Nanobody mutations against a DUF3227 domain-containing protein

The target is a DUF3227 domain-containing protein from Candidatus Bathyarchaeota archaeon.

Target sequence: MNDNKNKQSFKLSEEELEKEFNNLLLEALDDSLSALGASIKEALYFHLEKLFSVKKETICNDPEKLSDGLAKIFGLGSKFIEKMIIDFVINRTGCKLSSDFQKQSFAESIQQIKRIFIMNRIAR

Starting nanobody, with residues numbered sequentially along the chain: QVQLQESGGGLVQAGGSLRLSCVASGRTYNLDFAVWFRQAPGKERKFVAAILGGGTFYAESVKGRFTISRDNAKNTVHLQMNSLKPEDTAVYYCHSVDVPRLEQYWGKGTQVTVSS

Predicted starting complex, target first:
């Protein structure tokens, strides 16, 4: 069975899994914003990059900063963008959370899903 | 300069219906993202319903009774309010955001009063 461990070369390190999750979160953000149209979506990415001095690829690495940025841009409306992102991520990962998103912060919800995502894939 | 204008509020008996409308005036601005909030006397503004493109979202207290929709031809967002209850009494505000400009817009509100 030692050769089976070597043949599972697609097993990812914790660092690689964290990057995979952050890319999923970016995909969730991009999908959630597509209803606004391409030019509005690009304007949002421009503003978020400027706020955090980062590139689009890394903007989701800090869910608390992402939440703060969405709130600065959308005000109270940011909660619906956040729910769309969480719904997308839950659907893709199969993770189960409380459905009451108003009792958990966006960042708390994302970190909880991220931990479950990484633990499940490391255990394999 | 964009201004949001709500209309359609009024006095109605419990169980009745009202249809609120929100339009943007001033420079051209598409209401692709719109949120209805309401504020009862002495309370904070609370979320009621939102539309983002084709997706819709509702507060639990209004699900099944209220419907948000967008008339693309008229660039108007509506809130159809059915089975109204006295606890729905509030000033209803329309809210939107111009993302390229980083501008948030609020209407002045329209009063809805539901008598028992």
């Amino acid at each position: 069975m030692n050769d089976n461990k070597n043949k599972q070369s697609f097993k990812l390190s914790e660092e690689e899994l964290e990057k995979e999750f952050n890319n999923l979160l970016l995909e969730a953000l991009d999908d959630s914003l597509s209803a606004l149209g391409a030019s509005i979506k690009e304007a949002l990415y421009f503003h978020l990059e400027k706020l955090f001095s980062v590139k689009k690829e890394t903007i989701c690495n800090d869910p608390e900063k992402l939440s703060d940025g969405l709130a600065k841009i959308f005000g109270l409306g940011s909660k619906f963008i956040e729910k769309m992102i969480i719904d997308f991520v839950i659907n893709r990962t199969g993770c189960k959370l409380s459905s009451d998103f108003q009792k958990q912060s966006f960042a708390e919800s994302i970190q909880q899903i991220k931990r479950i995502f990484i633990m499940n894939r490391i255990a394999r | 300069q964009v201004q949001l204008q709500e209309s359609g509020g009024g006095l109605v008996q419990a169980g009745g219906s009202l249809r609120l409308s929100c339009v943007a005036s001033g420079r051209t601005y598409n209401l692709d993202f719109a949120v209805w909030f309401r504020q009862a006397p002495g309370k904070e503004r609370k979320f009621v319903a939102a539309i983002l493109g084709g997706g819709t979202f509702y507060a639990e207290s209004v699900k099944g009774r209220f419907t948000i929709s967008r008339d693309n031809a008229k660039n108007t967002v509506h809130l159809q309010m059915n089975s109204l209850k006295p606890e729905d009494t509030a000033v209803y505000y329309c809210h939107s955001v111009d993302v390229p400009r980083l501008e948030q817009y609020w209407g002045k509100g329209t009063q809805v009063t539901v008598s028992s």

Every structure and every binding effect described here was computed from models, and none was measured.

The first mutant carried Phe33His, in CDR1 of the nanobody, and it ranked worse than the starting design, which therefore remained the incumbent. Phe33 had rested against Phe74 and Gly77 of the target. With histidine the model did not settle on a reliable placement, so no new contacts can be read. A likely reason is that histidine, though still aromatic, is more polar than phenylalanine and less suited to a greasy contact.

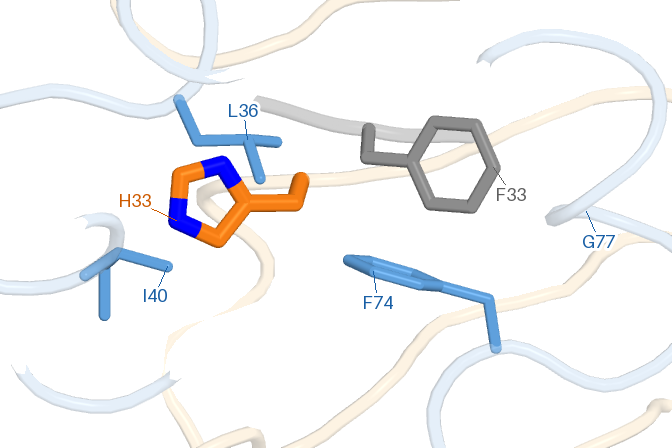
Close-up of Phe33His with target residues Leu36, Ile40, Phe74 and Gly77; the old side chain is gray, the new one orange and the target blue. Only one of the repeated predictions is pictured each time, with dashes for its possible hydrogen bonds; some don't hold up in repeat predictions, and the text doesn't count them.

Next came Gln104Tyr, near the end of CDR3. Predicted affinity was lower, and the incumbent was kept. Gln104 had made only marginal contact with the target stretch from Ala71 to Gly75, and the tyrosine could not be placed with confidence. With so little contact to lose, the contacts do not explain the drop.

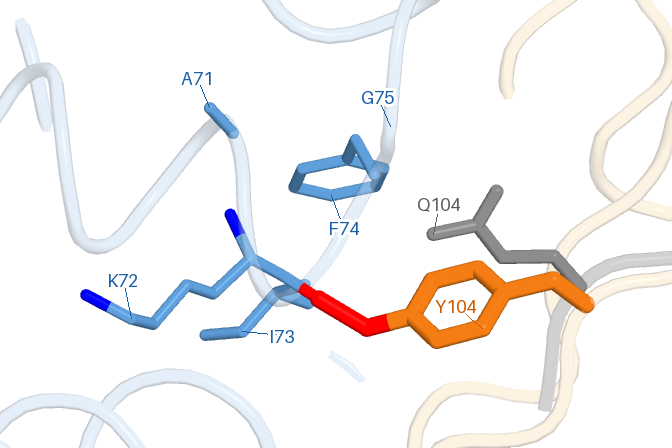
Close-up of Gln104Tyr beside target residues Ala71, Lys72, Ile73, Phe74 and Gly75.

Val97Leu, in CDR3, was predicted to be deleterious, leaving the incumbent in place. Val97 had sat against target Phe74, a single hydrophobic contact. Leucine is just as greasy but larger, and the model gave it no dependable position. Perhaps the extra bulk is poorly accommodated here, though that is only an inference from size.

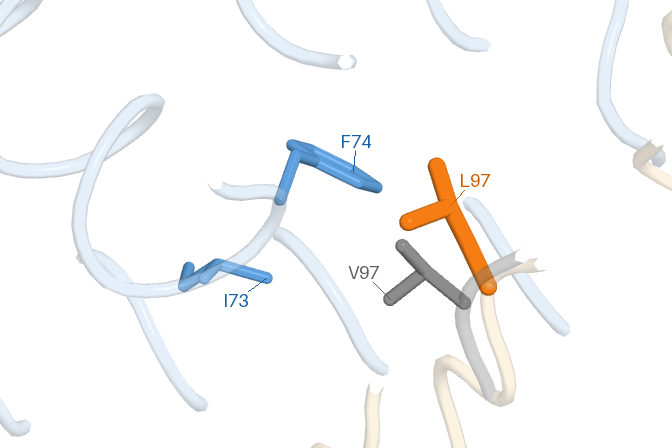
Close-up of Val97Leu with target residues Ile73 and Phe74.

The mutation Leu102Phe, also in CDR3, was predicted to be neutral, so the incumbent was unchanged. Leu102 had lain against His47 and Ile73 of the target; phenylalanine kept both and added Lys72. One hydrophobic side chain had replaced another, which probably accounts for the similar result, and the additional contact brought no visible benefit.

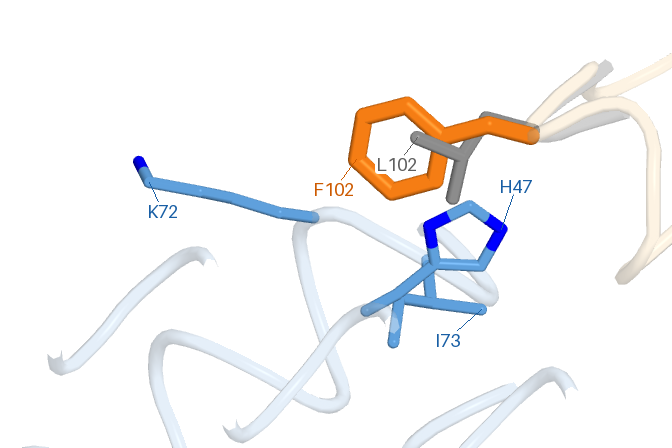
Close-up of Leu102Phe with target residues His47, Lys72 and Ile73.

At the same position, Leu102Asp sent computed binding down, and the incumbent stood. The leucine's contacts with target His47 and Ile73 had no trustworthy counterpart in the mutant, whose interface the model left uncertain. Aspartate is charged and strongly hydrophilic, so it is plausibly a poor substitute beside the hydrophobic Ile73.

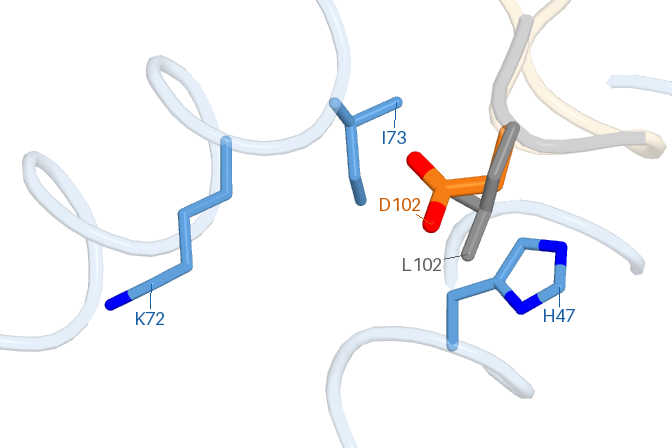
Close-up of Leu102Asp, laid onto the earlier design's pose, with target residues His47, Lys72 and Ile73.

Gln104Leu returned to the end of CDR3 and ranked lower than the incumbent, which was retained. The glutamine's light contacts with target residues Ala71 through Gly75 gave way to an arrangement too uncertain to interpret. Leucine cannot hydrogen-bond through its side chain as glutamine can, but no such bond was seen in the incumbent, so the cause stays open.

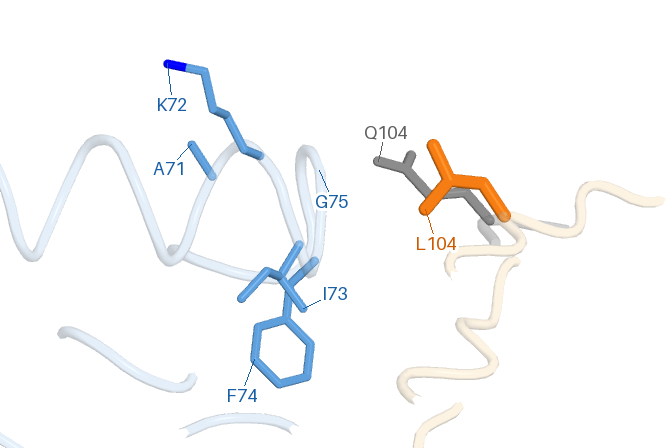
Close-up of Gln104Leu, laid onto the earlier design's pose, with target residues Ala71, Lys72, Ile73, Phe74 and Gly75.

A third change at that position, Gln104Ser, also ranked worse, and the incumbent carried on. Serine is polar like glutamine but much shorter, and again the model offered no reliable placement near target residues Ala71 to Gly75. Polarity alone evidently did not preserve the prediction, and the faint original contacts do not say why.

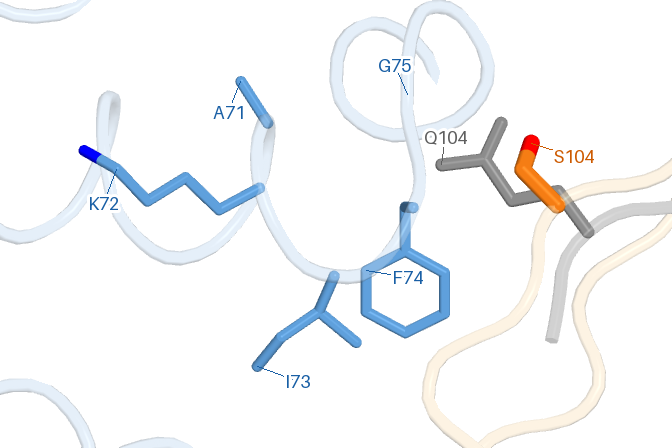
Close-up of Gln104Ser with target residues Ala71, Lys72, Ile73, Phe74 and Gly75.

For Val99Gln, in the middle of CDR3, predicted affinity was lower and the incumbent held its place. Val99 had been surrounded by target residues Ile40, Ala43, Leu44, Ile73 and Phe74, while its backbone hydrogen-bonded to His47. None of this could be confirmed for glutamine. The likely problem is a polar amide placed among mostly hydrophobic neighbors.

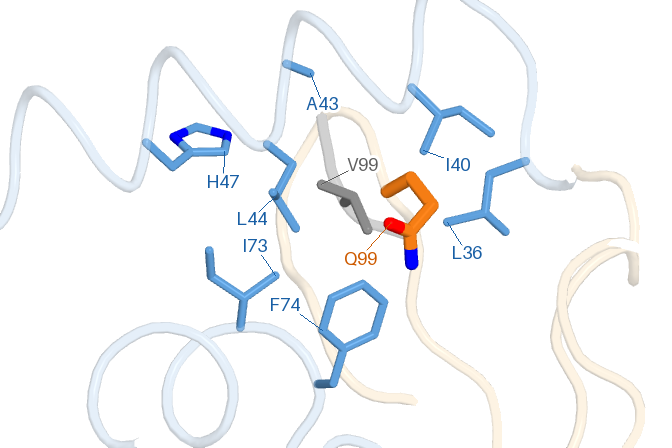
Close-up of Val99Gln, laid onto the earlier design's pose, with target residues Leu36, Ile40, Ala43, Leu44, His47, Ile73 and Phe74.

The mutation Phe57Asp, in CDR2, ranked far better, and this mutant became the new incumbent. Phe57 had been in contact with Phe80 and Met84 of the target. Aspartate still touched Phe80, gave up Met84, and formed a salt bridge with Lys83. Pairing opposite charges is the probable source of the gain. Nearby contacts shifted too: the binder's Leu52 reached target Ala35, while its Phe47 lost Phe80.

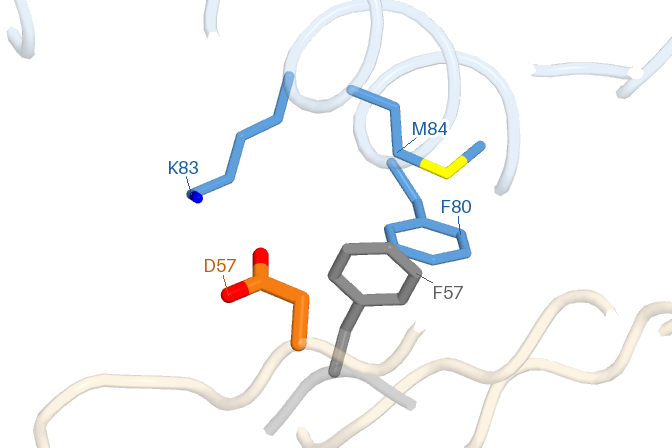
Close-up of Phe57Asp with target residues Phe80, Lys83 and Met84.

On this new background, Ile51Met in CDR2 was predicted to be neutral, and the incumbent did not change. Ile51 had only grazed target Phe80, and methionine held no lasting contact with the target at all. Swapping one hydrophobic side chain for another where so little is touched would be expected to matter little.

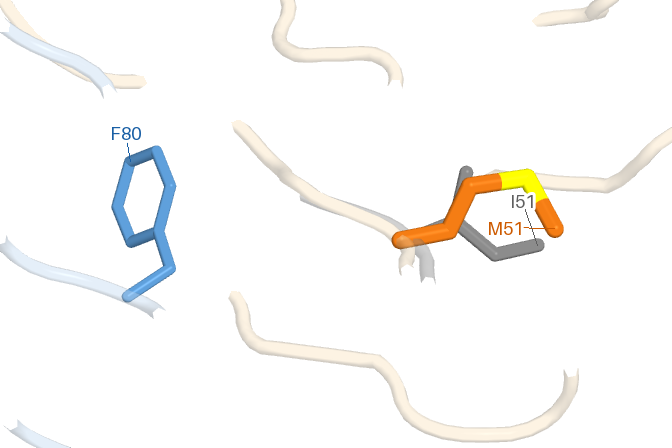
Close-up of Ile51Met with target residue Phe80.

Gly55Arg, another CDR2 mutation, ranked better than the incumbent and replaced it. Glycine, having no side chain, had offered only slight contact with target Phe80. Arginine formed a salt bridge with Asp31 of the target and lay against Met84. The new charge pairing, with some added contact from the long side chain, probably explains the improvement.

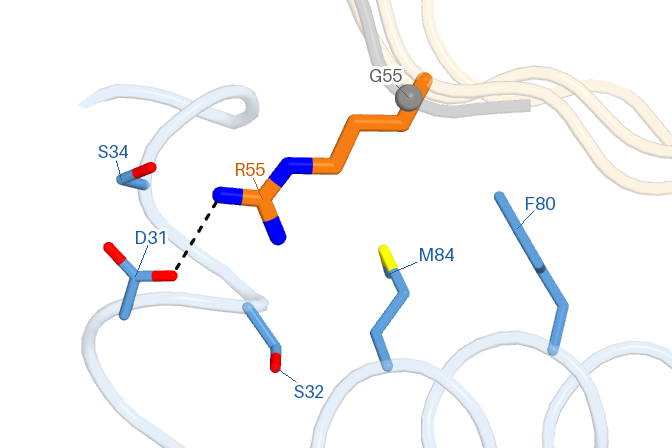
Close-up of Gly55Arg with target residues Asp31, Ser32, Ser34, Phe80 and Met84.

With Pro100Ile, in CDR3, computed binding was about level, so the incumbent was kept. Pro100 had touched target Ile40 and Ala43, and its backbone hydrogen-bonded to His47. Isoleucine retained Ile40 and the backbone bond but lost Ala43. The hydrophobic character of the position was preserved, which may be why the prediction scarcely moved.

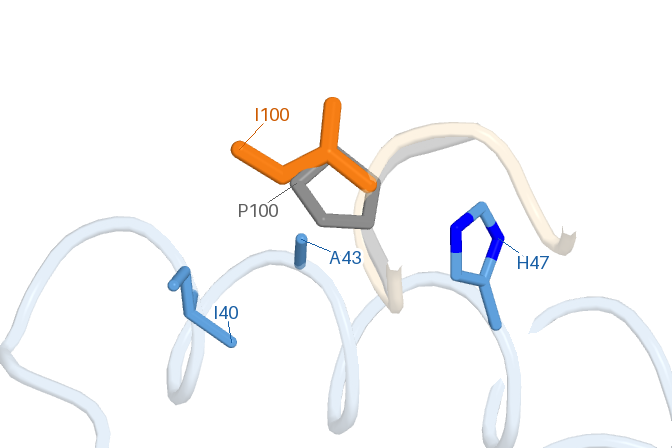
Close-up of Pro100Ile with target residues Ile40, Ala43 and His47.

Val99Ala was predicted to be deleterious, and the incumbent remained. Of the valine's hydrophobic contacts on the target, alanine kept only Leu44, losing Ile40, Ala43, Ile73 and Phe74. The backbone hydrogen bond to His47 survived, so that bond was not enough to hold the ranking. Alanine is probably too small to fill the space.

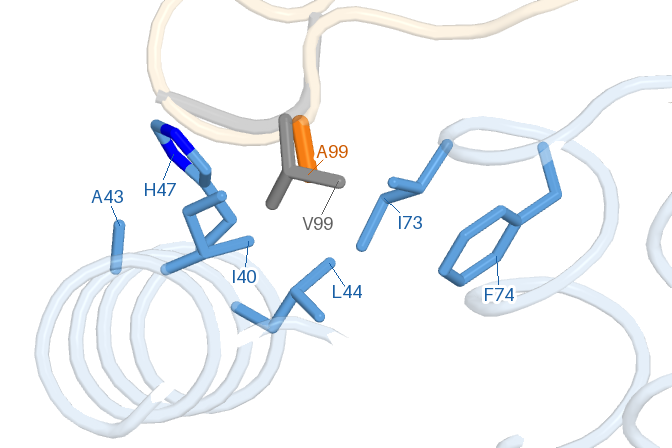
Close-up of Val99Ala with target residues Ile40, Ala43, Leu44, His47, Ile73 and Phe74.

Pro100Met ranked about the same as the incumbent, which stayed in place. Methionine kept both hydrophobic contacts, with target Ile40 and Ala43, but the backbone hydrogen bond to His47 was gone. The unchanged prediction suggests that a greasy side chain is adequate here and that this bond contributes little.

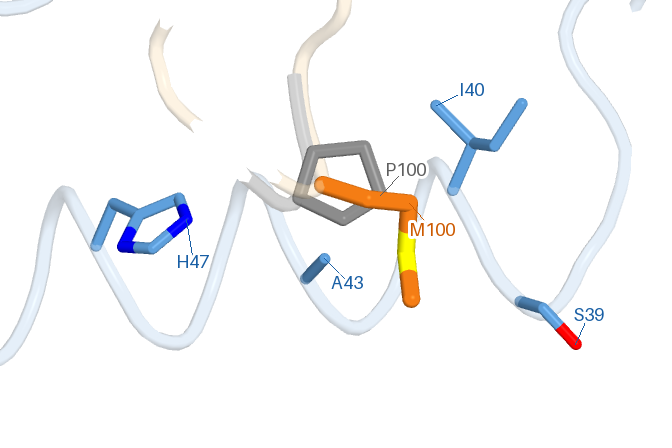
Close-up of Pro100Met with target residues Ser39, Ile40, Ala43 and His47.

Leu102Val was likewise predicted to be neutral, and the incumbent was not replaced. Valine is smaller than leucine but still hydrophobic, and it maintained contact with target His47 and Ile73, which fits the steady result. Elsewhere, the binder's Val99 lost its contact with target Ala43, without any apparent penalty.

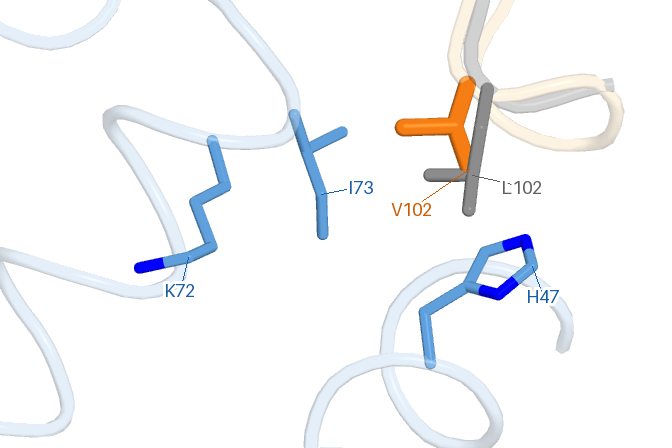
Close-up of Leu102Val with target residues His47, Lys72 and Ile73.

His95Tyr, at the start of CDR3, raised predicted affinity, and this mutant became the incumbent. The histidine side chain had hydrogen-bonded to the backbone of target Phe74. Tyrosine's side chain bonded to the backbone of both Phe74 and Leu76, and that additional polar contact is a reasonable explanation for the gain.

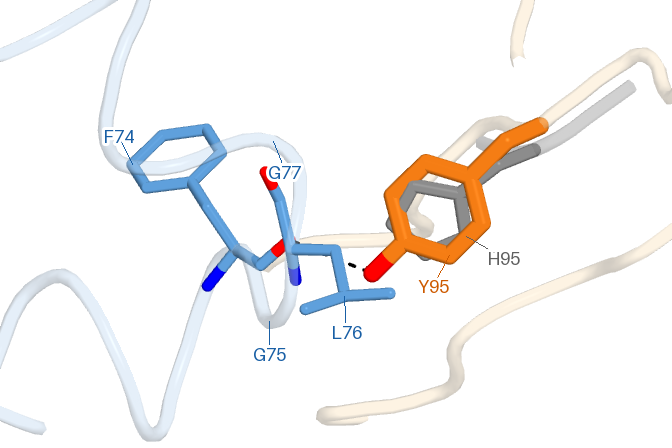
Close-up of His95Tyr with target residues Phe74, Gly75, Leu76 and Gly77.

Tyr95Val then changed the same position again and ranked worse, so the tyrosine was retained. Valine's side chain cannot hydrogen-bond, and the links to the backbone of target Phe74 and Leu76 disappeared, leaving no stable contact. The binder's Gln104 also lost a hydrogen bond to the backbone of target Lys72, so the drop may not come from position 95 alone.

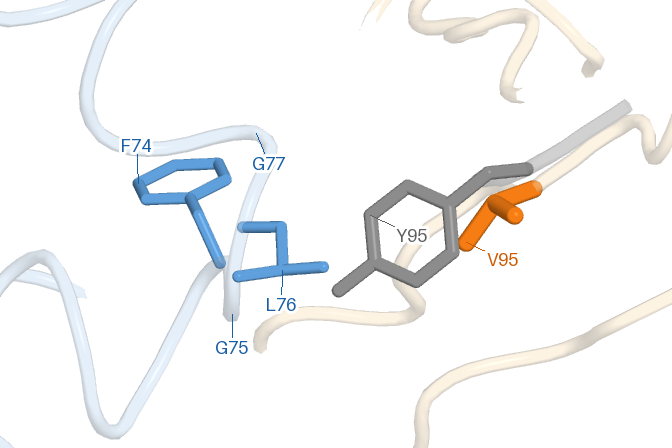
Close-up of Tyr95Val with target residues Phe74, Gly75, Leu76 and Gly77.

The best design overall was therefore the starting nanobody with Phe57Asp, Gly55Arg and His95Tyr, and it ranked far better than the start.

Final nanobody: QVQLQESGGGLVQAGGSLRLSCVASGRTYNLDFAVWFRQAPGKERKFVAAILGGRTDYAESVKGRFTISRDNAKNTVHLQMNSLKPEDTAVYYCYSVDVPRLEQYWGKGTQVTVSS

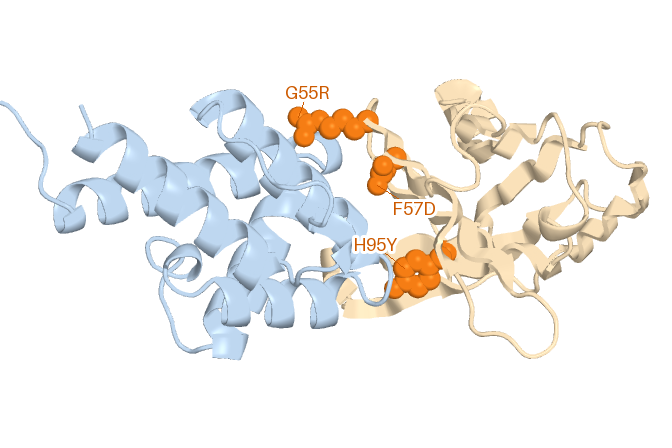
The whole final complex, with the target pale blue, the binder pale orange and the side chains that differ from the start shown as orange spheres.

The predictions favor a binder that joins a hydrophobic CDR3 to well-placed charges in CDR2. At the center, position 99 favors valine, which meets target Ile40, Leu44, Ile73 and Phe74; alanine appears too small and glutamine too polar. Position 102 accepts leucine, phenylalanine or valine against His47 and Ile73, but not aspartate. Position 100 tolerates proline, isoleucine or methionine. Phe33 and Val97, both against Phe74, are best left alone, although each was tested with only one replacement.

In CDR2, an acid at position 57 suits the surroundings of target Lys83, and arginine at position 55 suits Asp31 and Met84. The final model still shows Asp57 touching Lys83 but no longer shows their salt bridge, so the charge explanation is reasonable rather than settled. Position 95 wants a side chain that can hydrogen-bond to the exposed backbone around Phe74 and Leu76, with tyrosine predicted to do better than histidine, and valine worse than tyrosine. Gln104 is also worth keeping: tyrosine, leucine and serine all ranked worse. In the final model its side chain hydrogen-bonds to the backbone of Lys72, which may be part of the reason. Phe37, Ala50, Leu52 and Trp106 also touch the target but were never varied, so their preferences remain unknown. The main things to avoid are polar or undersized side chains at position 99, a charge at position 102, and the loss of hydrogen-bonding ability at position 95.